The target is a UPF0033 domain-containing protein from Comamonadaceae.

Target sequence: MSGPNHNQRETPANQATPELDARGLGSPLPVLRAHRAMRELLPGEQLRVLTSHPQTVTEFQLLAKHVPGCELLSQEEREGSFVHLLLRRR

Starting nanobody, numbered sequentially along the chain: QVQLVESGGGLVQPGGSLRLSCAASRSISLYAFTGWYRQAPGKERESVASHYTWGPTLYADSVKGRFTISRDNAKNTVYLQMNSLKPEDTAVYYCTTATYAEGEMSWGQGTQVTVSS

This is the structural model for those sequences.
């Protein structure tokens, strides 16, 4: 448990979404870190992941496609970085 | 931490086949990712084949249908079967692994593959 910040019980609209900063990591490390972090969340919680490389767009889509209970809600590009929003469904 | 040793490279004629092996010093079932990369002289290292334990196997477009990554957990070995080799496949081939927790990939020392008449 890398001090998992998983003391959240629910994620009401007014609570901060956990964030994983994976900028600066080369593929495939960001998607591996995100996968591990998703397992530490409660069902219904979201995870925002920051990455630097455009290859992560496809990698996070593949993660959501292949990992049951993992859903990709959005992907945004801003100033050369990418922001992926994941949901743990169950 | 893990030691990776590649073997099976060599000189082969166009159209030939080689099977690369990568022996790991620890169980490869512990790793979320295994893969093969290559680097030709004067070029950047590029991904050739990738395997994620949670499902997908991916190949570079230039090798799809010709190369196959596989592994034998009992022998702690990852393989790359290379068929229909072309001169542009000439490179040093590196085996690599990563865990969920590591901030860096582990790399072997590489094995040379040369495709020439």
């Amino acid at each position: 448990m890398s001090g998992p910040n998983h003391n959240q019980r629910e994620t009401p609209a007014n609570q901060a979404t956990p964030e994983l900063d994976a900028r600066g990591l080369g593929s495939p490390l960001p998607v591996l870190r995100a996968h591990r972090a998703m397992r530490e969340l409660l069902p219904g919680e979201q995870l925002r992941v920051l990455t630097s490389h455009p290859q992560t767009v496809t990698e996070f889509q593949l993660l959501a496609k292949h990992v049951p209970g993992c859903e990709l809600l959005s992907q945004e590009e801003r100033e050369g970085s990418f922001v992926h929003l994941l949901l743990r469904r169950r | 931490q893990v030691q990776l040793v590649e073997s099976g490279g060599g000189l082969v004629q166009p159209g030939g086949s080689l099977r690369l092996s990568c022996a790991a010093s620890r169980s490869i079932s512990l790793y979320a990712f295994t893969g093969w990369y290559r680097q030709a002289p004067g070029k950047e290292r590029e991904s050739v084949a990738s395997h994620y334990t949670w499902g997908p196997t991916l190949y570079a477009d230039s090798v799809k249908g010709r190369f196959t990554i596989s592994r034998d957990n009992a022998k702690n070995t990852v393989y790359l079967q290379m068929n229909s080799l072309k001169p542009e496949d000439t490179a040093v081939y590196y085996c690599t692994t990563a865990t969920y927790a590591e901030g860096e990939m582990s790399w072997g020392q590489g094995t040379q593959v040369t495709v020439s008449s």

None of these binders has been made or assayed, so every structure and every effect on binding is a prediction.

## Positions 33 and 100

What does F33V/Y100W do to the starting design, our first reference? Predicted affinity is far lower. In the reference, Phe33 of CDR1 rests on the target's Pro28 and Leu32, while Tyr100 of CDR3 hydrogen-bonds to its His35 and lies against Arg36. The mutant cannot be placed reliably, so we cannot tell which mutation matters more.

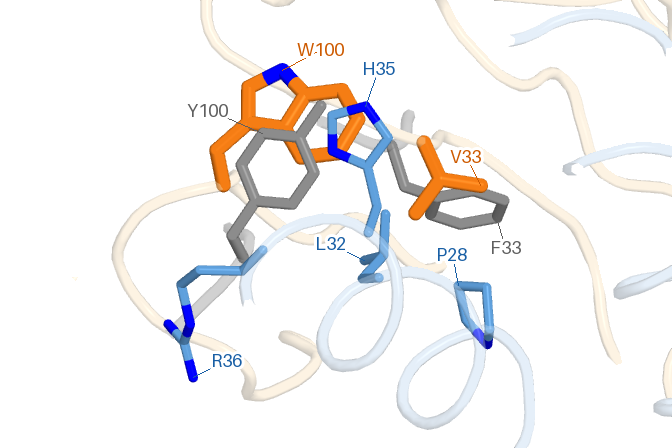
F33V and Y100W with target Pro28, Leu32, His35 and Arg36; old side chains are gray, new ones orange and target residues blue. Throughout, dashed lines are the polar contacts of just the one model drawn; the text counts only contacts that most of the models share.

## Positions 55 and 100

How about G55M/Y100V? The modelled interface deteriorates. Met55 in CDR2 reaches the target's Leu62 and His66, where glycine only grazed His66. Val100 keeps target Arg36 but loses His35, hydrogen bond included, which may outweigh that gain.

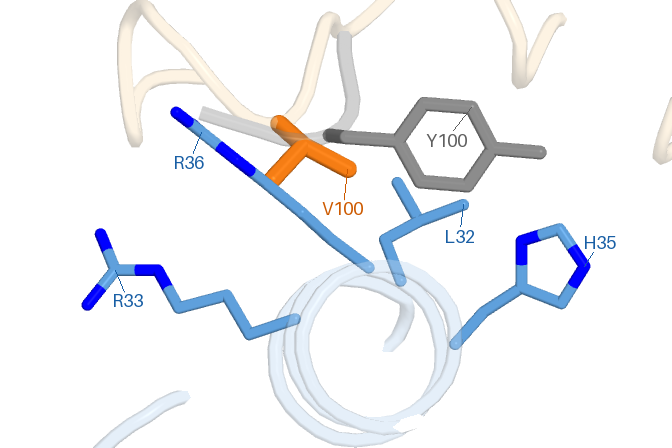
Y100V with target Leu32, Arg33, His35 and Arg36.

## Positions 33 and 103

What follows from F33Y/G103L? This pair is predicted to stabilize the complex and becomes the reference. Tyr33 keeps the old ring's contacts with target Pro28 and Leu32. In CDR3, Gly103 hardly met the target, whereas Leu103 settles against its Leu32, Arg33 and Arg36. Arginine's long hydrocarbon stem can partner a leucine, so this packing is the likelier cause, though neither mutation is tried alone.

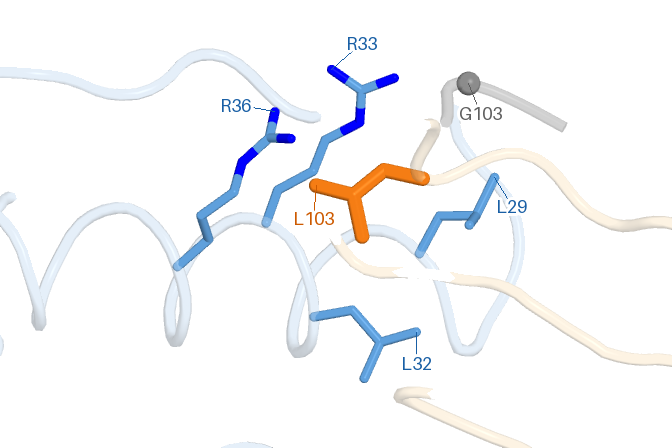
G103L with target Leu29, Leu32, Arg33 and Arg36, the old binder overlaid on the new pose.

## Positions 58 and 100

How do two positive charges, L58K/Y100R, fare? They are predicted to be harmful. The binder's Leu58 sits against target Leu62, but lysine only brushes it and Glu59. Arg100 gives up tyrosine's packing and its hydrogen bonds to target His35 and Arg36. Binder Ala32, Tyr52 and Trp54 also shed contacts, suggesting a wider loosening.

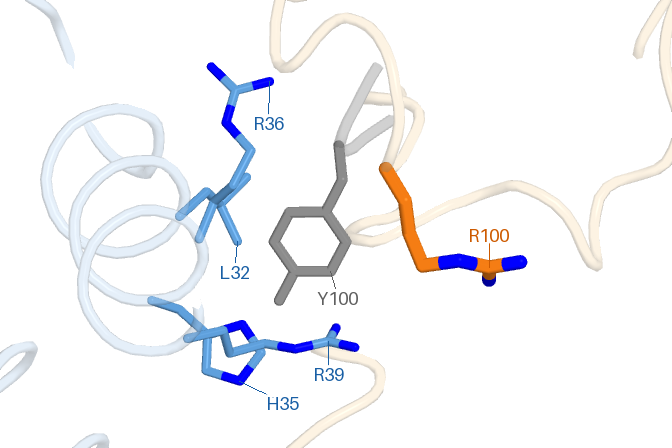
Y100R with target Leu32, His35, Arg36 and Arg39.

## Positions 56 and 98

What about P56K/A98I? Predicted affinity is lower. Ile98 in CDR3 reaches target Pro28, Leu29 and Leu32, where alanine only skimmed Leu32, and Lys56 in CDR2 adds target Leu62 to proline's contact with His66. Added contacts do not explain a decline; perhaps isoleucine is too bulky, or lysine's charge is poorly accommodated.

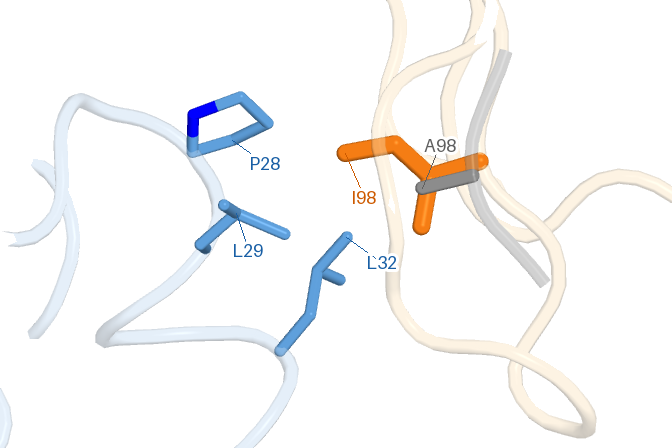
A98I with target Pro28, Leu29 and Leu32.

## Positions 33 and 103 again

What happens with Y33L/L103K? The modelled interface deteriorates sharply. Leu33 keeps target Pro28 but loses Leu32, and Lys103 abandons the leucine's packing against Leu32, Arg33 and Arg36. The binder's Trp54 also slips off target Leu62 and His66. Lost nonpolar contact and a positive charge near arginines could both contribute.

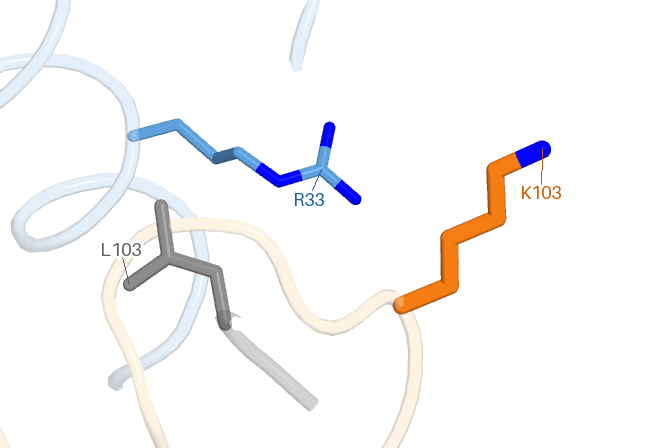
L103K with target Arg33, the old binder overlaid on the new pose.

## Positions 58 and 101

Where does L58F/A101N take us? It is predicted to destabilize the complex. Phe58 retains target Leu62 and adds Gln55, while Asn101 in CDR3, like alanine, scarcely meets target Arg36. The contacts give no clear reason for the loss.

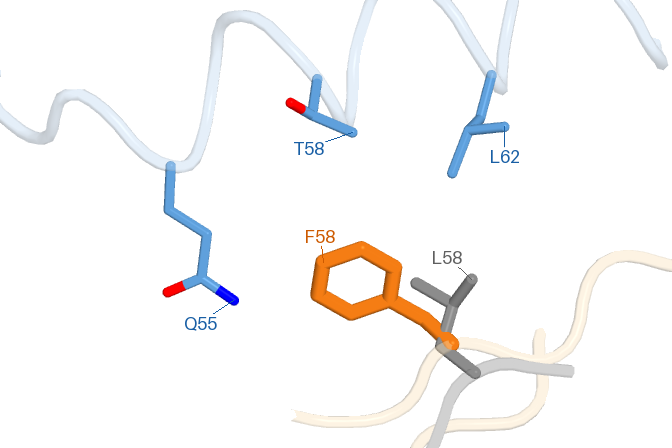
L58F with target Gln55, Thr58 and Leu62.

## Position 98

What does A98V do alone? Predicted affinity is higher, and this mutant becomes the reference. Valine fits against the target's Leu29 and Leu32, where alanine made only a glancing contact with Leu32. With a single mutation the credit is clear, and the likely reason is that a compact, branched side chain fills a hydrophobic gap.

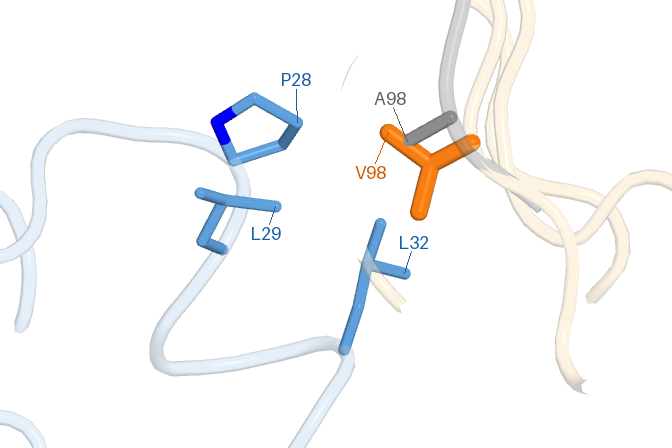
A98V with target Pro28, Leu29 and Leu32.

## Positions 52 and 102

Does Y52F/E102T make a difference? It is predicted to be harmless but no help, so the reference stays. Phe52 covers target Pro28, Val31 and Leu32 just as tyrosine does, suggesting that the hydroxyl is dispensable in this pose. Glu102 has no steady partner, and threonine merely grazes target Arg36.

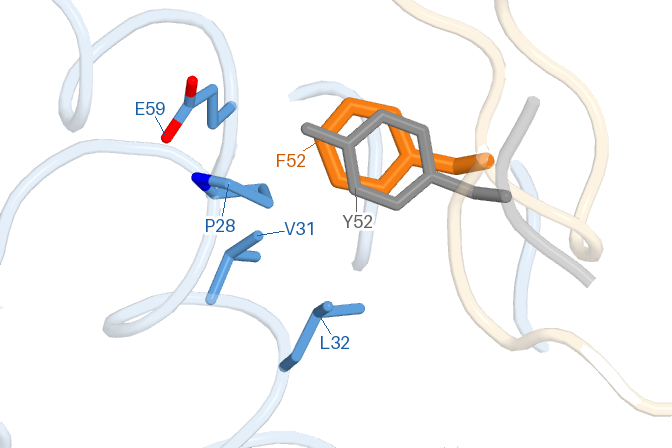
Y52F with target Pro28, Val31, Leu32 and Glu59.

## Positions 52 and 100

And Y52R/Y100S? The modelled interface deteriorates. Arg52 keeps only Leu32 of the target's nonpolar Pro28, Val31 and Leu32 patch, which probably suits a ring better than a charge. Ser100 preserves a backbone hydrogen bond to target Arg36 but loses the contacts that tyrosine now makes with His35 and Arg39.

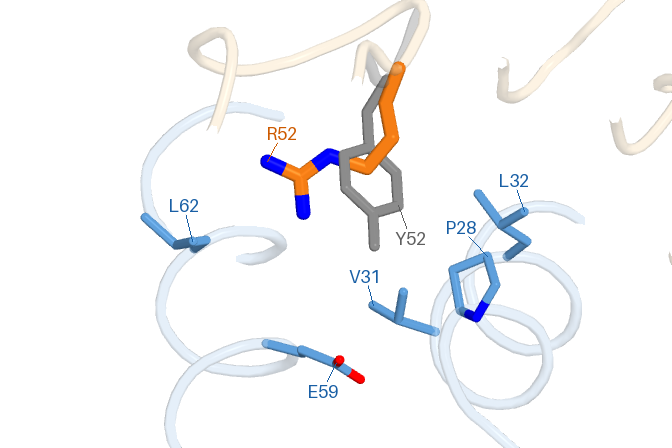
Y52R with target Pro28, Val31, Leu32, Glu59 and Leu62.

## Position 101

What comes of A101D? Predicted affinity is essentially unchanged, and the reference stays. Aspartate could in principle pair with the target's Arg36, but it remains as marginal a neighbour as alanine. An opposite charge nearby does not guarantee a salt bridge.

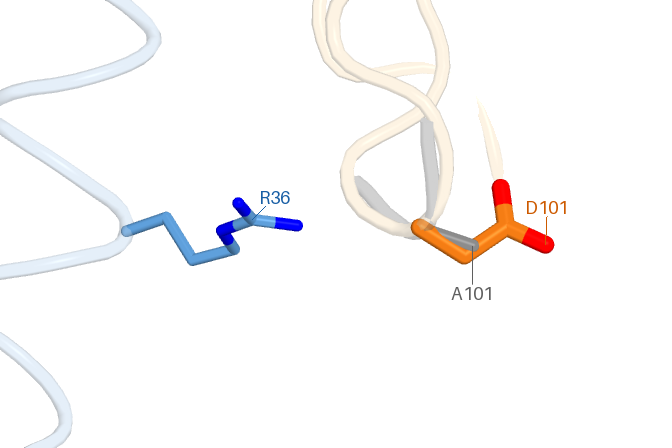
A101D with target Arg36.

## Positions 52 and 55

How does the complex respond to Y52D/G55N? The pair is predicted to be very harmful, and no dependable binding pose emerges. Aspartate replaces a ring lying on target Pro28, Val31 and Leu32 with a short, charged group, a plausible cause. Gly55 has little target contact, but replacing it might also disturb the loop's shape.

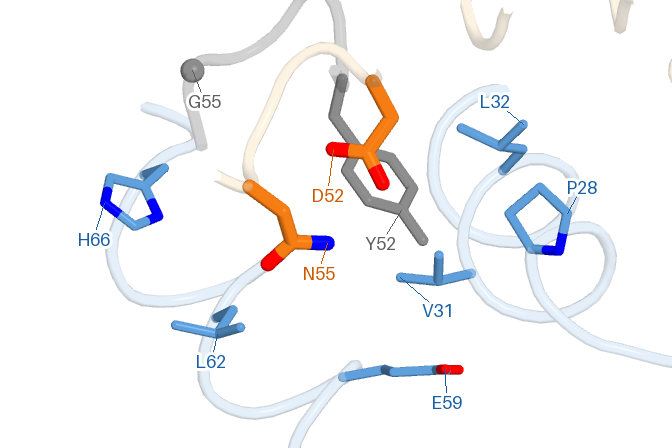
Y52D and G55N with target Pro28, Val31, Leu32, Glu59, Leu62 and His66.

## Positions 58 and 101 again

What if the pair is L58F/A101Y? Predicted affinity is lower. Phe58 meets target Leu62 as leucine does, and Tyr101 stays at the fringe of Arg36, so the contacts leave this unexplained. Both mutants containing Phe58 decline, which casts suspicion on it without isolating it.

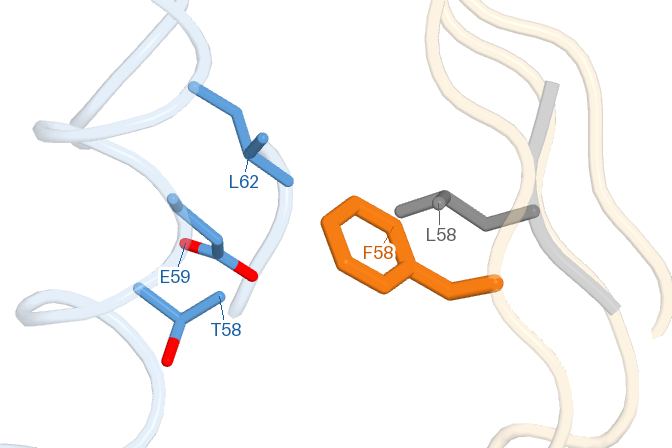
L58F with target Thr58, Glu59 and Leu62.

## Positions 33 and 100 again

What is the effect of Y33R/Y100H? It is predicted to destabilize the complex severely, leaving no trustworthy pose. The binder's Tyr33 lies on target Pro28 and Leu32, an unlikely home for arginine's charge. Replacing Tyr100, which meets target His35 and Arg39, may add to the damage.

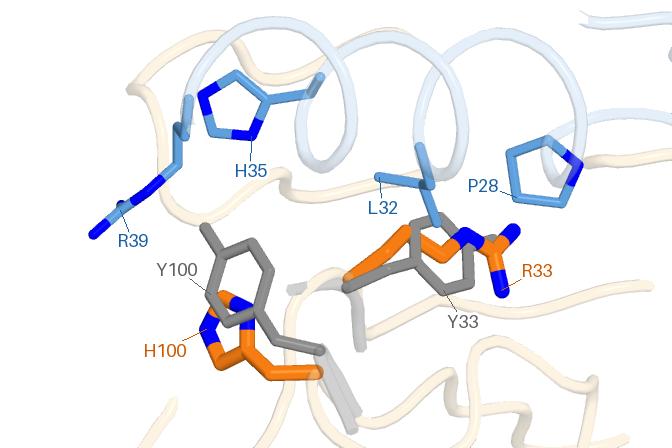
Y33R and Y100H with target Pro28, Leu32, His35 and Arg39.

## Positions 52 and 54

What do we get from Y52A/W54N? Predicted affinity is much lower, and the binder finds no reliable placement. In the reference, Trp54 spans the target's helical residues Val31, His35, Leu62, Leu63, His66 and Val67, while Tyr52 covers the adjoining nonpolar patch. Two small side chains presumably cannot replace so much buried surface.

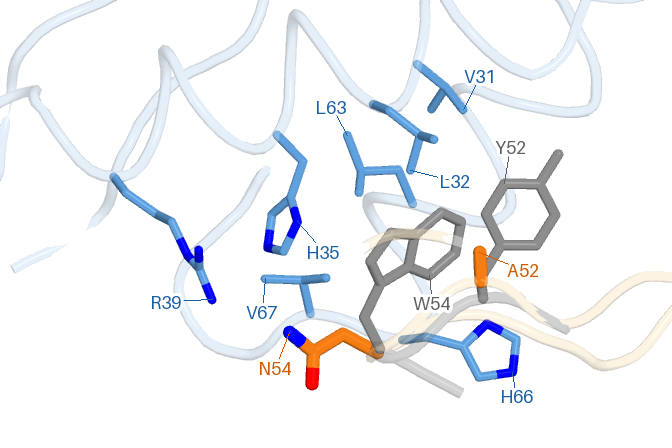
Y52A and W54N with target Val31, Leu32, His35, Leu63, His66 and Val67, the mutant overlaid on the earlier pose.

## Positions 54 and 58

How does W54H/L58Y turn out? The modelled interface deteriorates greatly, and the binder adopts a different pose. His54 retains only a faint contact with target Leu62, while Tyr58 has no stable partner. Histidine is smaller and more polar than tryptophan and probably cannot anchor the loop, although Tyr58 may share the blame.

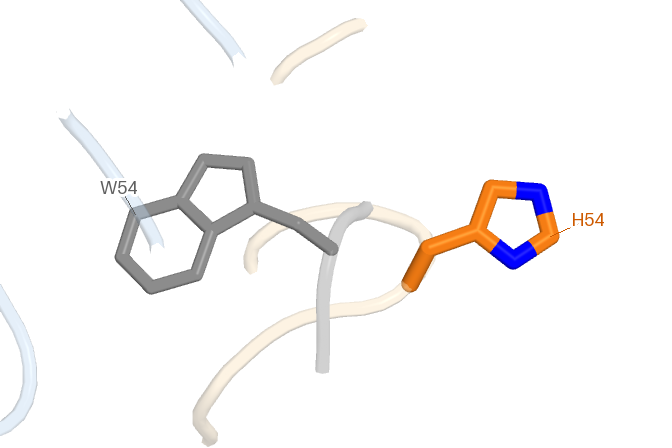
W54H with the old binder overlaid on the new pose, where no target residue is near enough to draw.

## Positions 56 and 100

What about P56S/Y100R? It is predicted to be helpful and becomes the reference. Where proline simply leaned on target His66, Ser56 hydrogen-bonds to it and to the backbone of Leu62. The binder's Tyr52 trades target Pro28 and Leu32 for a hydrogen bond to Glu59, and Trp54 exchanges Leu62 for Leu32.

Arg100 loses tyrosine's contacts and only skims target Arg36. Serine is therefore the likelier source of the gain, though it is never tried alone. Y100R also appeared in a mutant that declined, a reminder not to judge a mutation by one pairing.

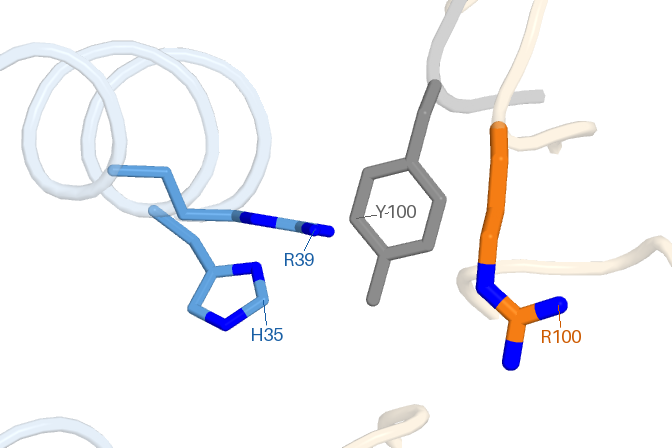
Y100R with target His35 and Arg39.

## Position 56

What does S56W do? Predicted affinity is far lower. Tryptophan still contacts target Leu62 and His66, but both of serine's hydrogen bonds vanish. The binder's Tyr52 leaves target Glu59 and returns to Pro28 and Leu32, and Leu58 loses target Thr58. This single mutation suggests that a small hydrogen-bonding group serves here better than bulk.

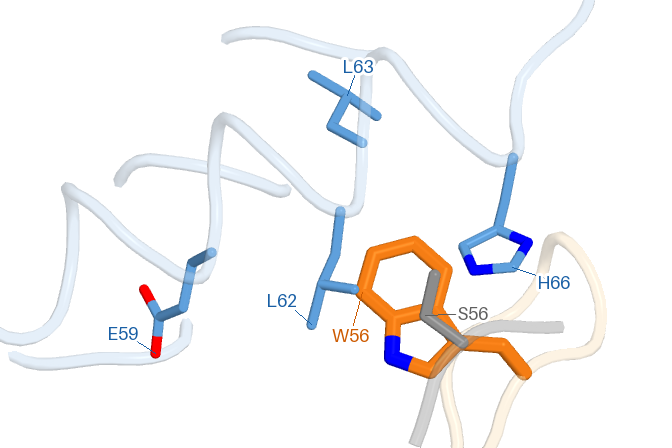
S56W with target Glu59, Leu62, Leu63 and His66.

## What the target wants

The best design carries F33Y/P56S/A98V/Y100R/G103L, and its confidently modelled interface is predicted to be far better than the starting one.

Final sequence: QVQLVESGGGLVQPGGSLRLSCAASRSISLYAYTGWYRQAPGKERESVASHYTWGSTLYADSVKGRFTISRDNAKNTVYLQMNSLKPEDTAVYYCTTVTRAELEMSWGQGTQVTVSS

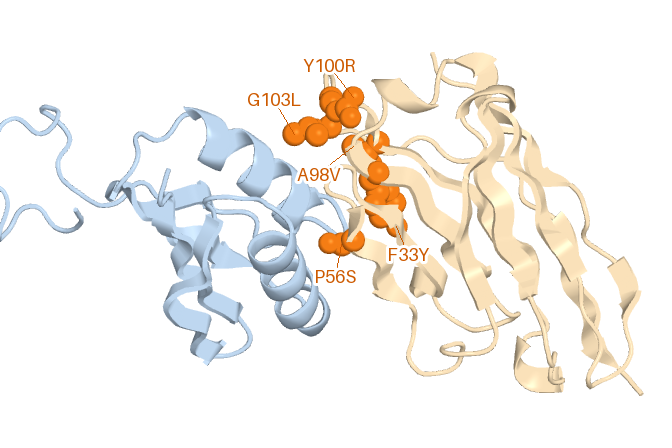
The final complex, with the target pale blue, the binder pale orange and side chains that differ from the start as orange spheres.

The predictions favor nonpolar coverage of the target's surface from Pro28 to Leu32. On the binder, that means an aromatic ring at 33, valine at 98 and leucine at 103, supported by Ala32 and Met105. Trp54 appears to be the anchor, joining Val31, Leu32 and His35 to Leu63 and Val67 of the target, with leucine at binder position 58 against Thr58 and Leu62.

They also favor a few well-placed hydrogen bonds: binder Ser56 to target Leu62 and His66, Tyr52 to Glu59, and framework Tyr37 to the Ser27 backbone. Binder positions 101 and 102 offer little, and Tyr100 can be given up, at least alongside Ser56.

The predictions argue against bulk at binder position 56 and, less directly because the mutations came in pairs, against shrinking Trp54, losing the rings at 33 or 52, placing rings at 58, or putting charges at 33, 52, 58 or 103.